Substitutions in a three-helix interface against an arginine-rich YlxR domain

An arginine-rich surface poses a double problem for a binder. Its positive charges invite acidic partners, yet each arginine also carries a long, partly greasy side chain that must be packed against, and the backbone between them offers polar groups that need hydrogen-bonding partners. The target here, a YlxR domain-containing protein from Actinomycetota, presents such a surface, with a few small and hydrophobic residues set among the arginines. The binder is a helical miniprotein of 90 residues. Every structure and every binding outcome described below is computed; none has been measured.

Target sequence: MAANEPERQCIGCGYRGAQSGFLRLTVDLDTEPPRVVVAGEAVRRGRGAYLCRRRACLDRALHRRAFQRAFRASVMVAEEELAAALECAPAGGQANEMGE

Starting design: HKLSKKEQKYYIERLEKKFDKFYKKNESLFEMMYNPKKAKKASKEERERHAILNKISLKYNKLLNILEEEPEKFSLEAFEELEKEMEKYI

The predicted pose of the binder on its target:
Amino acid sequence: MAANEPERQCIGCGYRGAQSGFLRLTVDLDTEPPRVVVAGEAVRRGRGAYLCRRRACLDRALHRRAFQRAFRASVMVAEEELAAALECAPAGGQANEMGE
Amino acid sequence: HKLSKKEQKYYIERLEKKFDKFYKKNESLFEMMYNPKKAKKASKEERERHAILNKISLKYNKLLNILEEEPEKFSLEAFEELEKEMEKYI
Repeated sequence: MAANEPERQCIGCGYRGAQSGFLRLTVDLDTEPPRVVVAGEAVRRGRGAYLCRRRACLDRALHRRAFQRAFRASVMVAEEELAAALECAPAGGQANEMGE
Repeated sequence: HKLSKKEQKYYIERLEKKFDKFYKKNESLFEMMYNPKKAKKASKEERERHAILNKISLKYNKLLNILEEEPEKFSLEAFEELEKEMEKYI
């Protein structure tokens, strides 16, 4: 598809696709405890984790502790905050909605 | 001084290799503490050790972010200190 866009993998379901198709996540190290946050547009090259924009993938990642494994550390995940971010599409739009 | 792109790649790879060994050596304790039910049953010694190990992991994440996003903040002293910390647990 986008040959120049990096391929990423969803930490929830394992689907591989173009980076723009995922919600990008990083760790805010300035909070105590450190917490997973949605990465901003300005932070495009840093280490991150990626999640399909589907509630099912969030739920699976929470259940399997995929956030902790992706960052290899105990980190806090605010489910409601991430769920809200899944509903907000970037200006480029969402590809589709398998979300449930 | 600013790191060149070649220096950034070198330190990133060096840091990742050391951390991979560190994490693999201690993976079972990390995994136990990721699980809330198992974490509740952890001994005092396991909790104290995990606190030390998790702090090292968070320092790793921060230093990796510096190398990738803010290389002007890179400190070789801090980098080498983190390597020494990890080595204690490999």

In the starting model, helix 1 of the binder supplies Glu16, Phe19, Asp20, Tyr23, Glu31 and Tyr34. Phe19 and Tyr23 pack on target Arg72, Asp20 forms a salt bridge with it, and Glu16 and Glu31 pair with target Arg47 and Arg69. Tyr34 lies across target residues from Arg65 to Ser74. Helix 3 adds polar contacts through His50, Asn54, Ser57, Tyr60 and Asn61, and reaches target Arg47 and Gly46 through Leu64, Glu68 and Glu69. Each design below is built from the parent, the best design so far, and replaces it only if predicted to bind better.

The first design is E31D/Y60F. In the parent, Glu31 packs on target Arg69 and forms a salt bridge with it, while Tyr60 hydrogen-bonds to target Arg72. The model suggests that E31D/Y60F leaves affinity for the target far lower than before, and the parent stands. No reliable placement of the complex emerges, so there are no new contacts to read. Phenylalanine lacks the hydroxyl of tyrosine and aspartate is shorter than glutamate; either loss may contribute, and the pair cannot be separated.

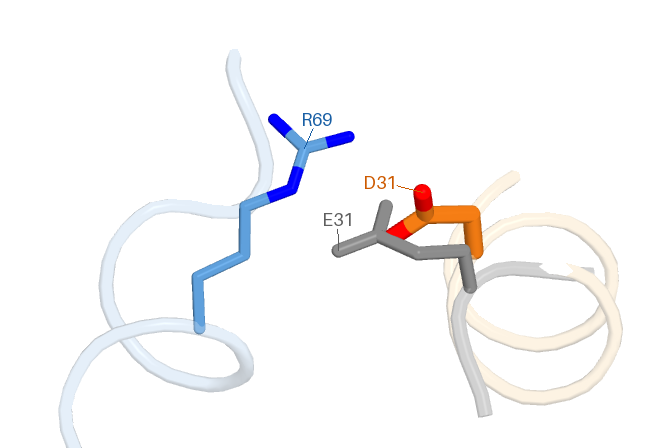
Close-up of E31D beside target Arg69, with the old side chain in gray, the new one in orange and the target in blue. These views use one predicted model apiece and draw its polar contacts as dashes; a bond that most other predictions lack is treated as absent in the text.

The next design, Y23L/E69L, changes both long helices. Tyr23 packs on target Arg72, and Glu69 packs on target Gly46. The predicted verdict on Y23L/E69L is severely reduced binding, so the parent is kept. The model does not settle on a trustworthy interface. Leucine at 23 removes an aromatic ring from beside an arginine, which probably matters, but the share due to E69L is unknown.

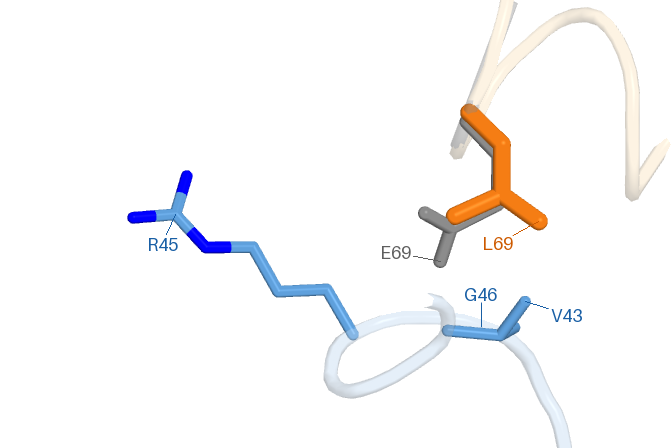
Close-up of E69L, laid onto the earlier design's pose, with target Val43, Arg45 and Gly46.

S57D concerns helix 3, where the Ser57 side chain hydrogen-bonds to the backbone of target Arg72. Swapped into the parent, the S57D change is predicted to impair binding to the target badly, and it is not carried forward. The complex is not placed with confidence. Aspartate might seem welcome near so many arginines, but it is bulkier than serine, and the extra size may not be accommodated here.

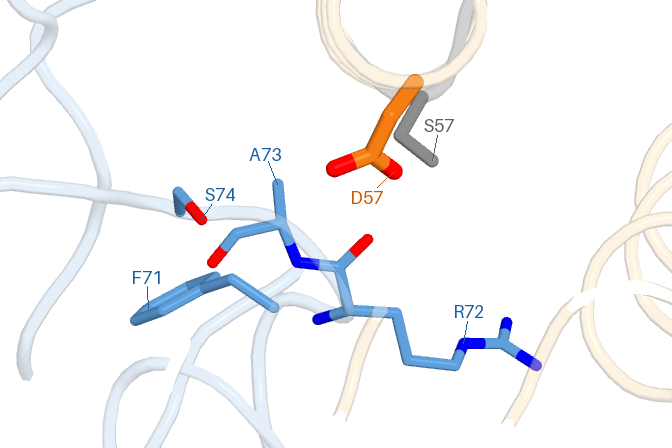
Close-up of S57D, laid onto the earlier design's pose, with target Phe71, Arg72, Ala73 and Ser74.

D20Q/E31V alters two acidic residues of helix 1: Asp20, in a salt bridge with target Arg72, and Glu31, which packs on and pairs with target Arg69. The predicted binding outlook for D20Q/E31V is strongly negative, and the parent remains in place. Gln20 makes no lasting contact with the target, and Val31 still packs on Arg69 but without a charge. Elsewhere, Tyr60 shifts its hydrogen bond from Arg72 to Arg47, and Glu68 loses its salt bridge with Arg47. The loss of negative charge facing arginines is the likely reason, though the two positions are not isolated.

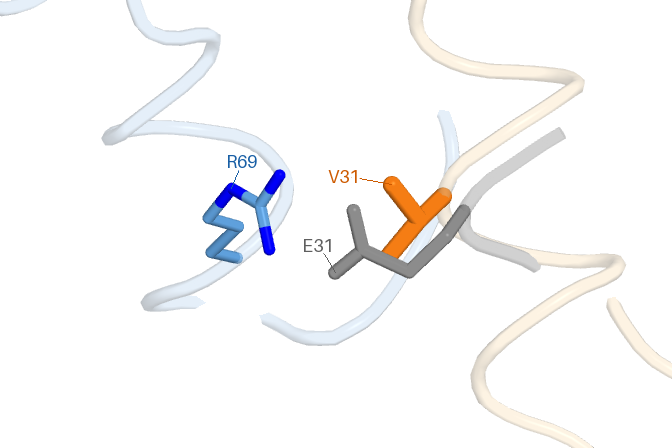
Close-up of E31V beside target Arg69.

E69D shortens an acidic side chain near the end of helix 3, where Glu69 packs on target Gly46. Upon E69D, the complex with the target is predicted to form more readily, a plain gain, and E69D becomes part of the parent. Asp69 now hydrogen-bonds to the backbone of target Arg45 and Gly46 and packs on Arg45, while binder Asn61 gains packing on target Leu29. The shorter side chain keeps its charge and seems better sized for this stretch of backbone.

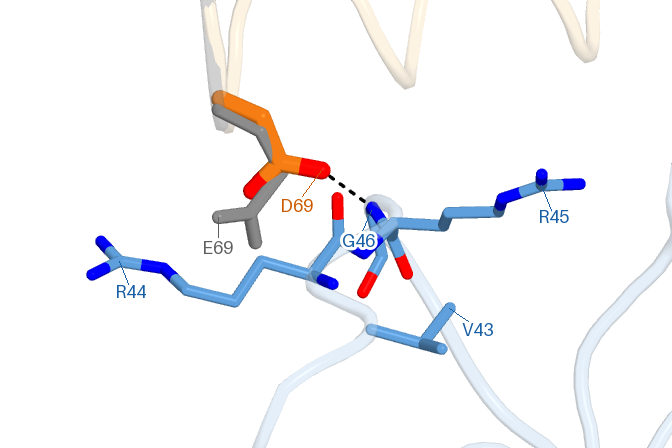
Close-up of E69D with target Val43, Arg44, Arg45 and Gly46.

E68N affects the neighboring residue. In the new parent, Glu68 packs on target Gly46 and Arg47, forms a salt bridge with Arg47 and hydrogen-bonds to its backbone. In summary, E68N is predicted to be a neutral change, and the parent is retained. Asn68 packs on Arg45 and Gly46 instead, and Leu64 no longer packs on Arg47. The loss of a salt bridge would ordinarily be expected to cost something; the contacts do not explain why it appears not to.

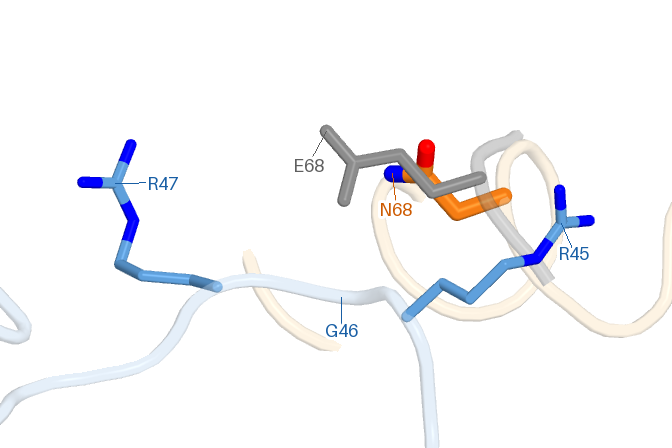
Close-up of E68N with target Arg45, Gly46 and Arg47.

F19W enlarges the aromatic residue that packs on target Arg72 from helix 1. The model suggests that F19W leaves affinity for the target far lower than before, and Phe19 stays. The predicted complex is too uncertain to assign contacts to Trp19. Tryptophan is also aromatic but considerably larger, so a lack of room is a plausible cause.

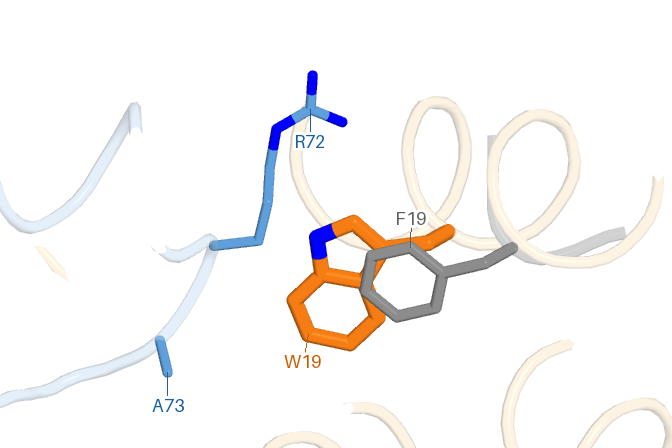
Close-up of F19W with target Arg72 and Ala73.

Y23R replaces the other aromatic residue that packs on target Arg72. The predicted verdict on Y23R is severely reduced binding, and the parent is unchanged. Again no dependable arrangement is found. Arginine gives up the aromatic ring and also sets a positive charge near another, both likely to be unfavorable.

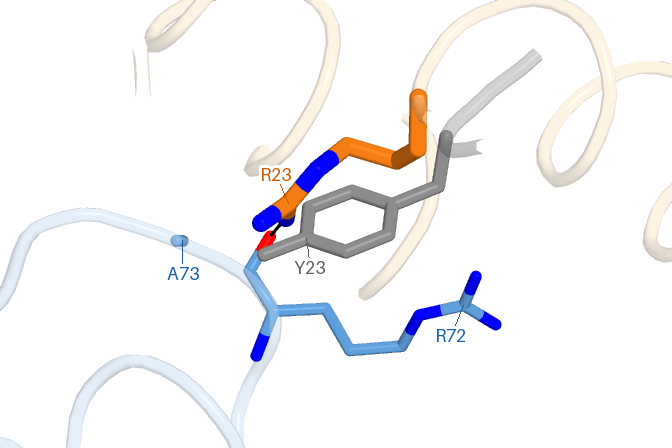
Close-up of Y23R with target Arg72 and Ala73.

E31W/Y34W places two tryptophans on helix 1. Glu31 packs on and pairs with target Arg69; Tyr34 packs on target Arg65, Gln68, Arg69 and Ala73, and its side chain hydrogen-bonds to the backbone of Gln68 and Ala73. Swapped into the parent, the E31W/Y34W change is predicted to impair binding to the target, clearly though not drastically, and it is dropped. Trp31 holds no stable contact. Trp34 still packs broadly, now reaching Arg72, and hydrogen-bonds to Ser74, but loses its side-chain bonds to the backbone of Gln68 and Ala73. The missing charge at 31 and the altered polar contacts at 34 may both count.

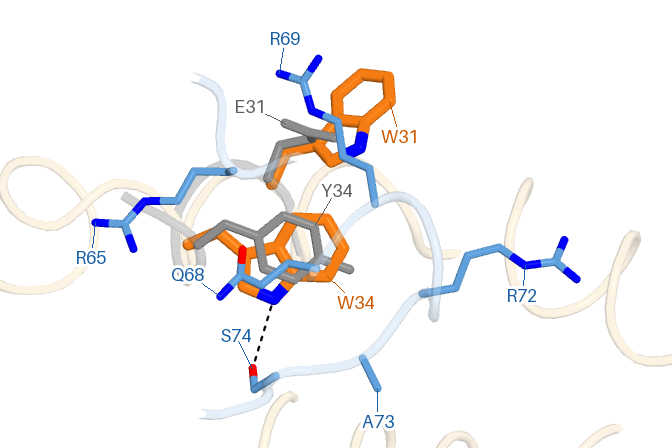
Close-up of Y34W and E31W with target Arg65, Gln68, Arg69, Arg72, Ala73 and Ser74.

Y34V/L64I trims the same tyrosine and reshapes Leu64, which packs on target Arg47. The predicted binding outlook for Y34V/L64I is strongly negative, so neither substitution is kept. Val34 packs only on Arg65, whereas Ile64 keeps its contact with Arg47. Leu58 gains packing on Ala73, but His50 loses its hydrogen bond to Ser74. The small, nonpolar valine cannot replace the reach and hydroxyl of tyrosine, which probably explains much of the loss.

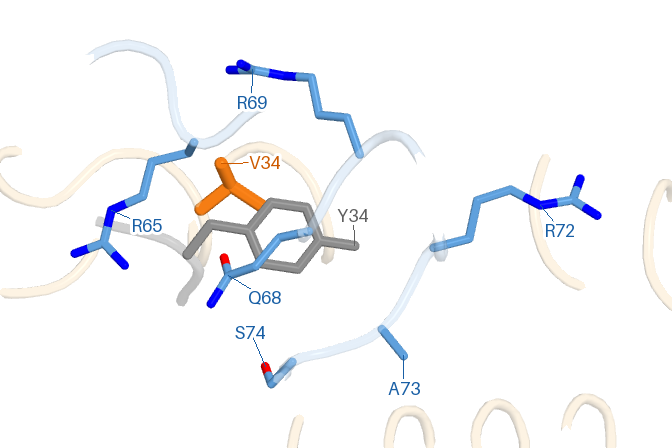
Close-up of Y34V with target Arg65, Gln68, Arg69, Arg72, Ala73 and Ser74.

Y23D/F30A returns to Tyr23, packed on target Arg72, and adds Phe30, which has only marginal contact with that arginine. Upon Y23D/F30A, the complex with the target is predicted to form far less readily, and the parent holds. The model gives no interface that can be trusted. Aspartate brings a charge opposite to that of arginine but no ring, which suggests that charge does not substitute for aromatic packing at 23; F30A may add to the damage.

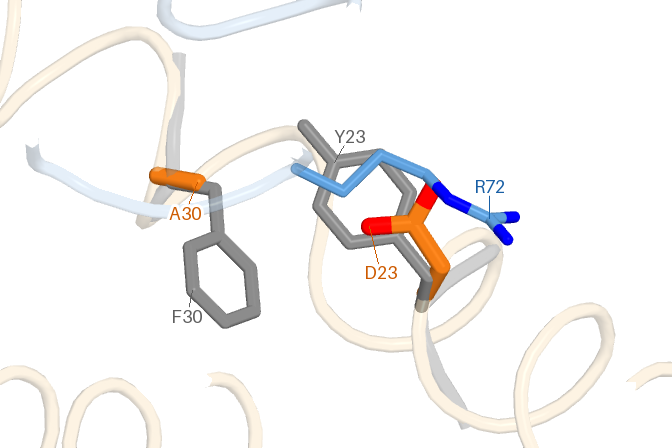
Close-up of Y23D and F30A, laid onto the earlier design's pose, with target Arg72.

Y23Q tests the same position alone, with a polar, uncharged side chain in place of the ring on target Arg72. In summary, Y23Q is predicted to be a major setback, and Tyr23 remains. The contacts of Gln23 cannot be read from so uncertain a model. The absence of an aromatic ring is again the likely fault.

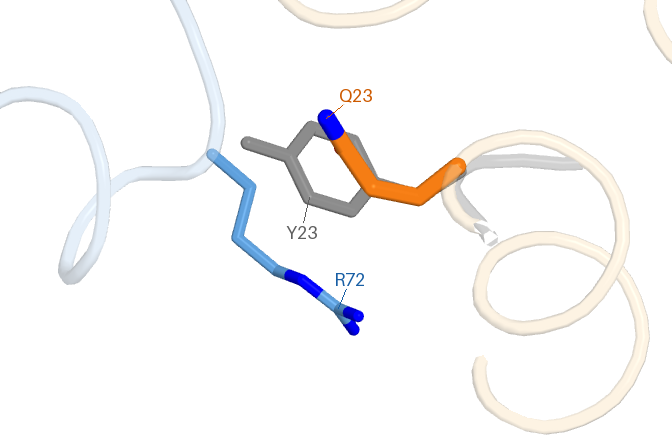
Close-up of Y23Q with target Arg72.

N54V changes a helix 3 residue whose side chain hydrogen-bonds to the backbone of target Ser74. The model suggests that N54V leaves affinity for the target far lower than before, and the parent keeps Asn54. No firm pose is available. Valine's side chain cannot form hydrogen bonds, so an unsatisfied polar backbone is a reasonable explanation.

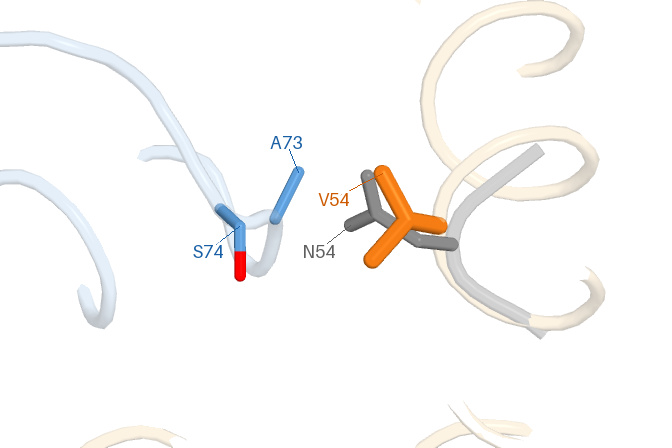
Close-up of N54V, laid onto the earlier design's pose, with target Ala73 and Ser74.

S57Y puts a large aromatic residue where Ser57 hydrogen-bonds to the backbone of target Arg72. The predicted verdict on S57Y is severely reduced binding, and serine is retained. The docked arrangement is not reliable. Tyrosine carries a hydroxyl, as serine does, but is far bulkier, so size is the probable obstacle.

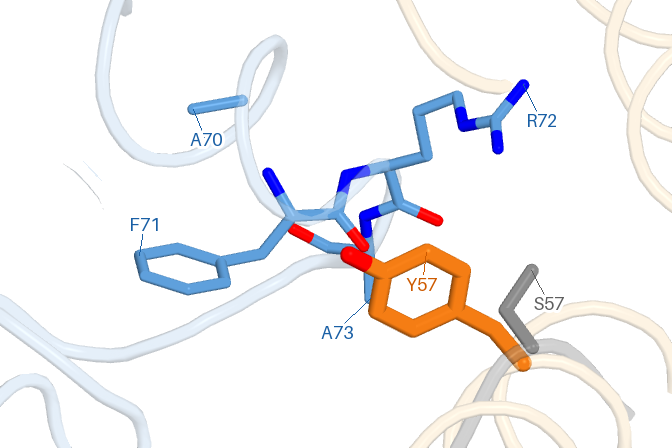
Close-up of S57Y, laid onto the earlier design's pose, with target Ala70, Phe71, Arg72 and Ala73.

F19E/D20Q in effect moves the acidic group one residue along helix 1. Phe19 packs on target Arg72, and Asp20 forms a salt bridge with it. Swapped into the parent, the F19E/D20Q change is predicted to impair binding to the target greatly, and it is rejected. Glu19 packs on Arg72 and forms a salt bridge with it, while Gln20 has only slight contact. Leu58 gains packing on Ala73, but Tyr34 loses its own there and Asn61 loses Leu29. A relocated charge evidently does not make up for the lost ring and aspartate in the model.

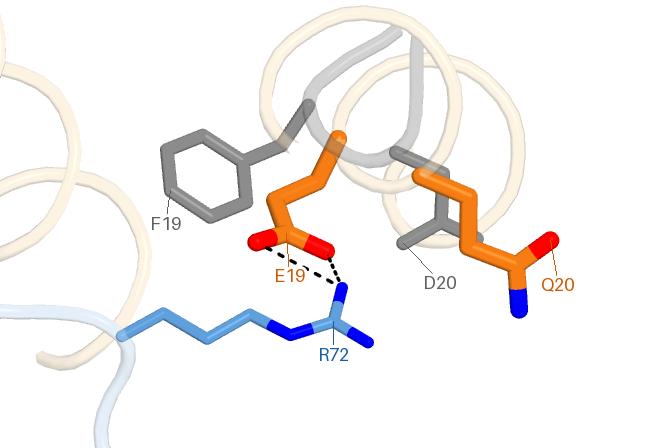
Close-up of F19E and D20Q with target Arg72.

F30L replaces the phenylalanine that only grazes target Arg72. The predicted binding outlook for F30L is negative, a plain loss, and Phe30 stays. Leu30 has no persistent contact with the target; Tyr34 gains packing on Ser74, while Glu31 no longer packs on Arg69. These small shifts do not fully explain the result.

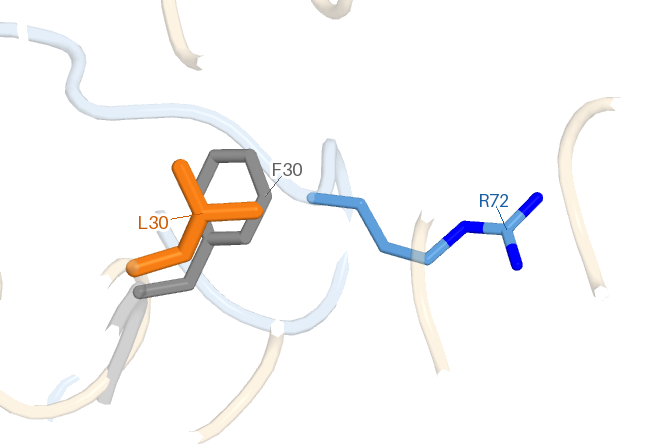
Close-up of F30L with target Arg72.

N61L/A78S pairs a helix 3 substitution with one in helix 4. Asn61 packs on target Leu29, and its side chain hydrogen-bonds to the backbone of target Phe71; Ala78 has no steady contact with the target. Upon N61L/A78S, the complex with the target is predicted to form more readily, a plain gain, and both substitutions enter the parent. Leu61 keeps the packing on Leu29 but gives up the hydrogen bond, and Ser78 remains without contact. A hydrophobic side chain suits a leucine neighbor, which may outweigh the lost bond, although the contribution of A78S is not isolated.

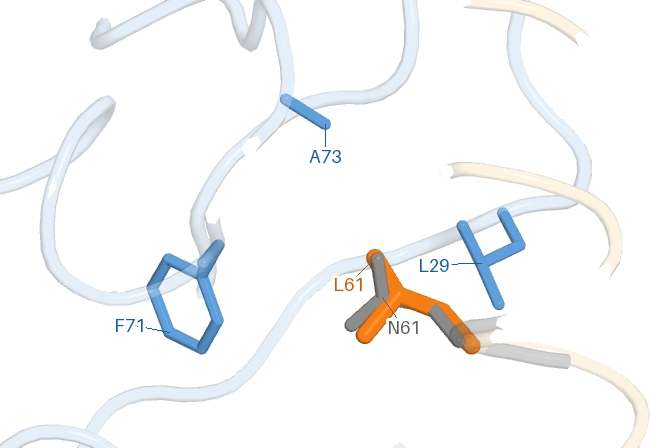
Close-up of N61L with target Leu29, Phe71 and Ala73.

The best design overall is therefore the starting one with E69D, N61L and A78S, and it is predicted to bind far better than the start. In its model, Asp69 packs on target Arg45 and hydrogen-bonds to the backbone of Gly46, and the adjacent Glu70 packs on Arg45 and forms a salt bridge with it.

Final design: HKLSKKEQKYYIERLEKKFDKFYKKNESLFEMMYNPKKAKKASKEERERHAILNKISLKYLKLLNILEDEPEKFSLESFEELEKEMEKYI

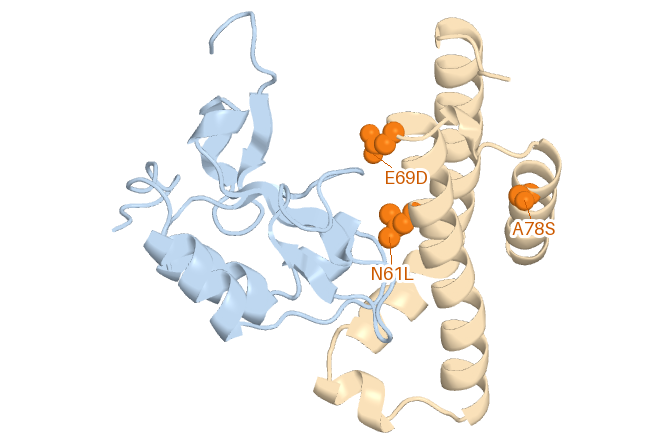
The whole final complex, with the target in pale blue, the binder in pale orange and the side chains that differ from the start as orange spheres.

What this target wants, as far as the predictions show, is a binder that treats its arginines as surfaces to pack on as well as charges to neutralize. Around target Arg72, they favor phenylalanine at 19 and tyrosine at 23. Tryptophan fails at 19, and leucine, arginine, aspartate and glutamine all accompany large losses at 23, with arginine and glutamine doing so alone. Acidic residues at 20 and 31 appear valuable opposite Arg72 and Arg69, but they were only ever changed alongside other residues. The same caution applies to Tyr34, whose broad packing and polar contacts neither tryptophan nor valine reproduces.

On helix 3, the predictions favor a small serine at 57, where both aspartate and tyrosine fail, and a side chain able to hydrogen-bond at 54, where valine fails. Aspartate is preferred to glutamate at 69, beside the backbone of Arg45 and Gly46, whereas position 68 tolerates asparagine as well as glutamate. Leucine at 61 looks well matched to target Leu29, with the reservation that it arrived together with A78S. Phe30 is best left alone even though it scarcely meets the target. The changes to avoid are those that strip the aromatic rings from Arg72, add bulk at 57, or assume that a negative charge placed anywhere near an arginine will be enough.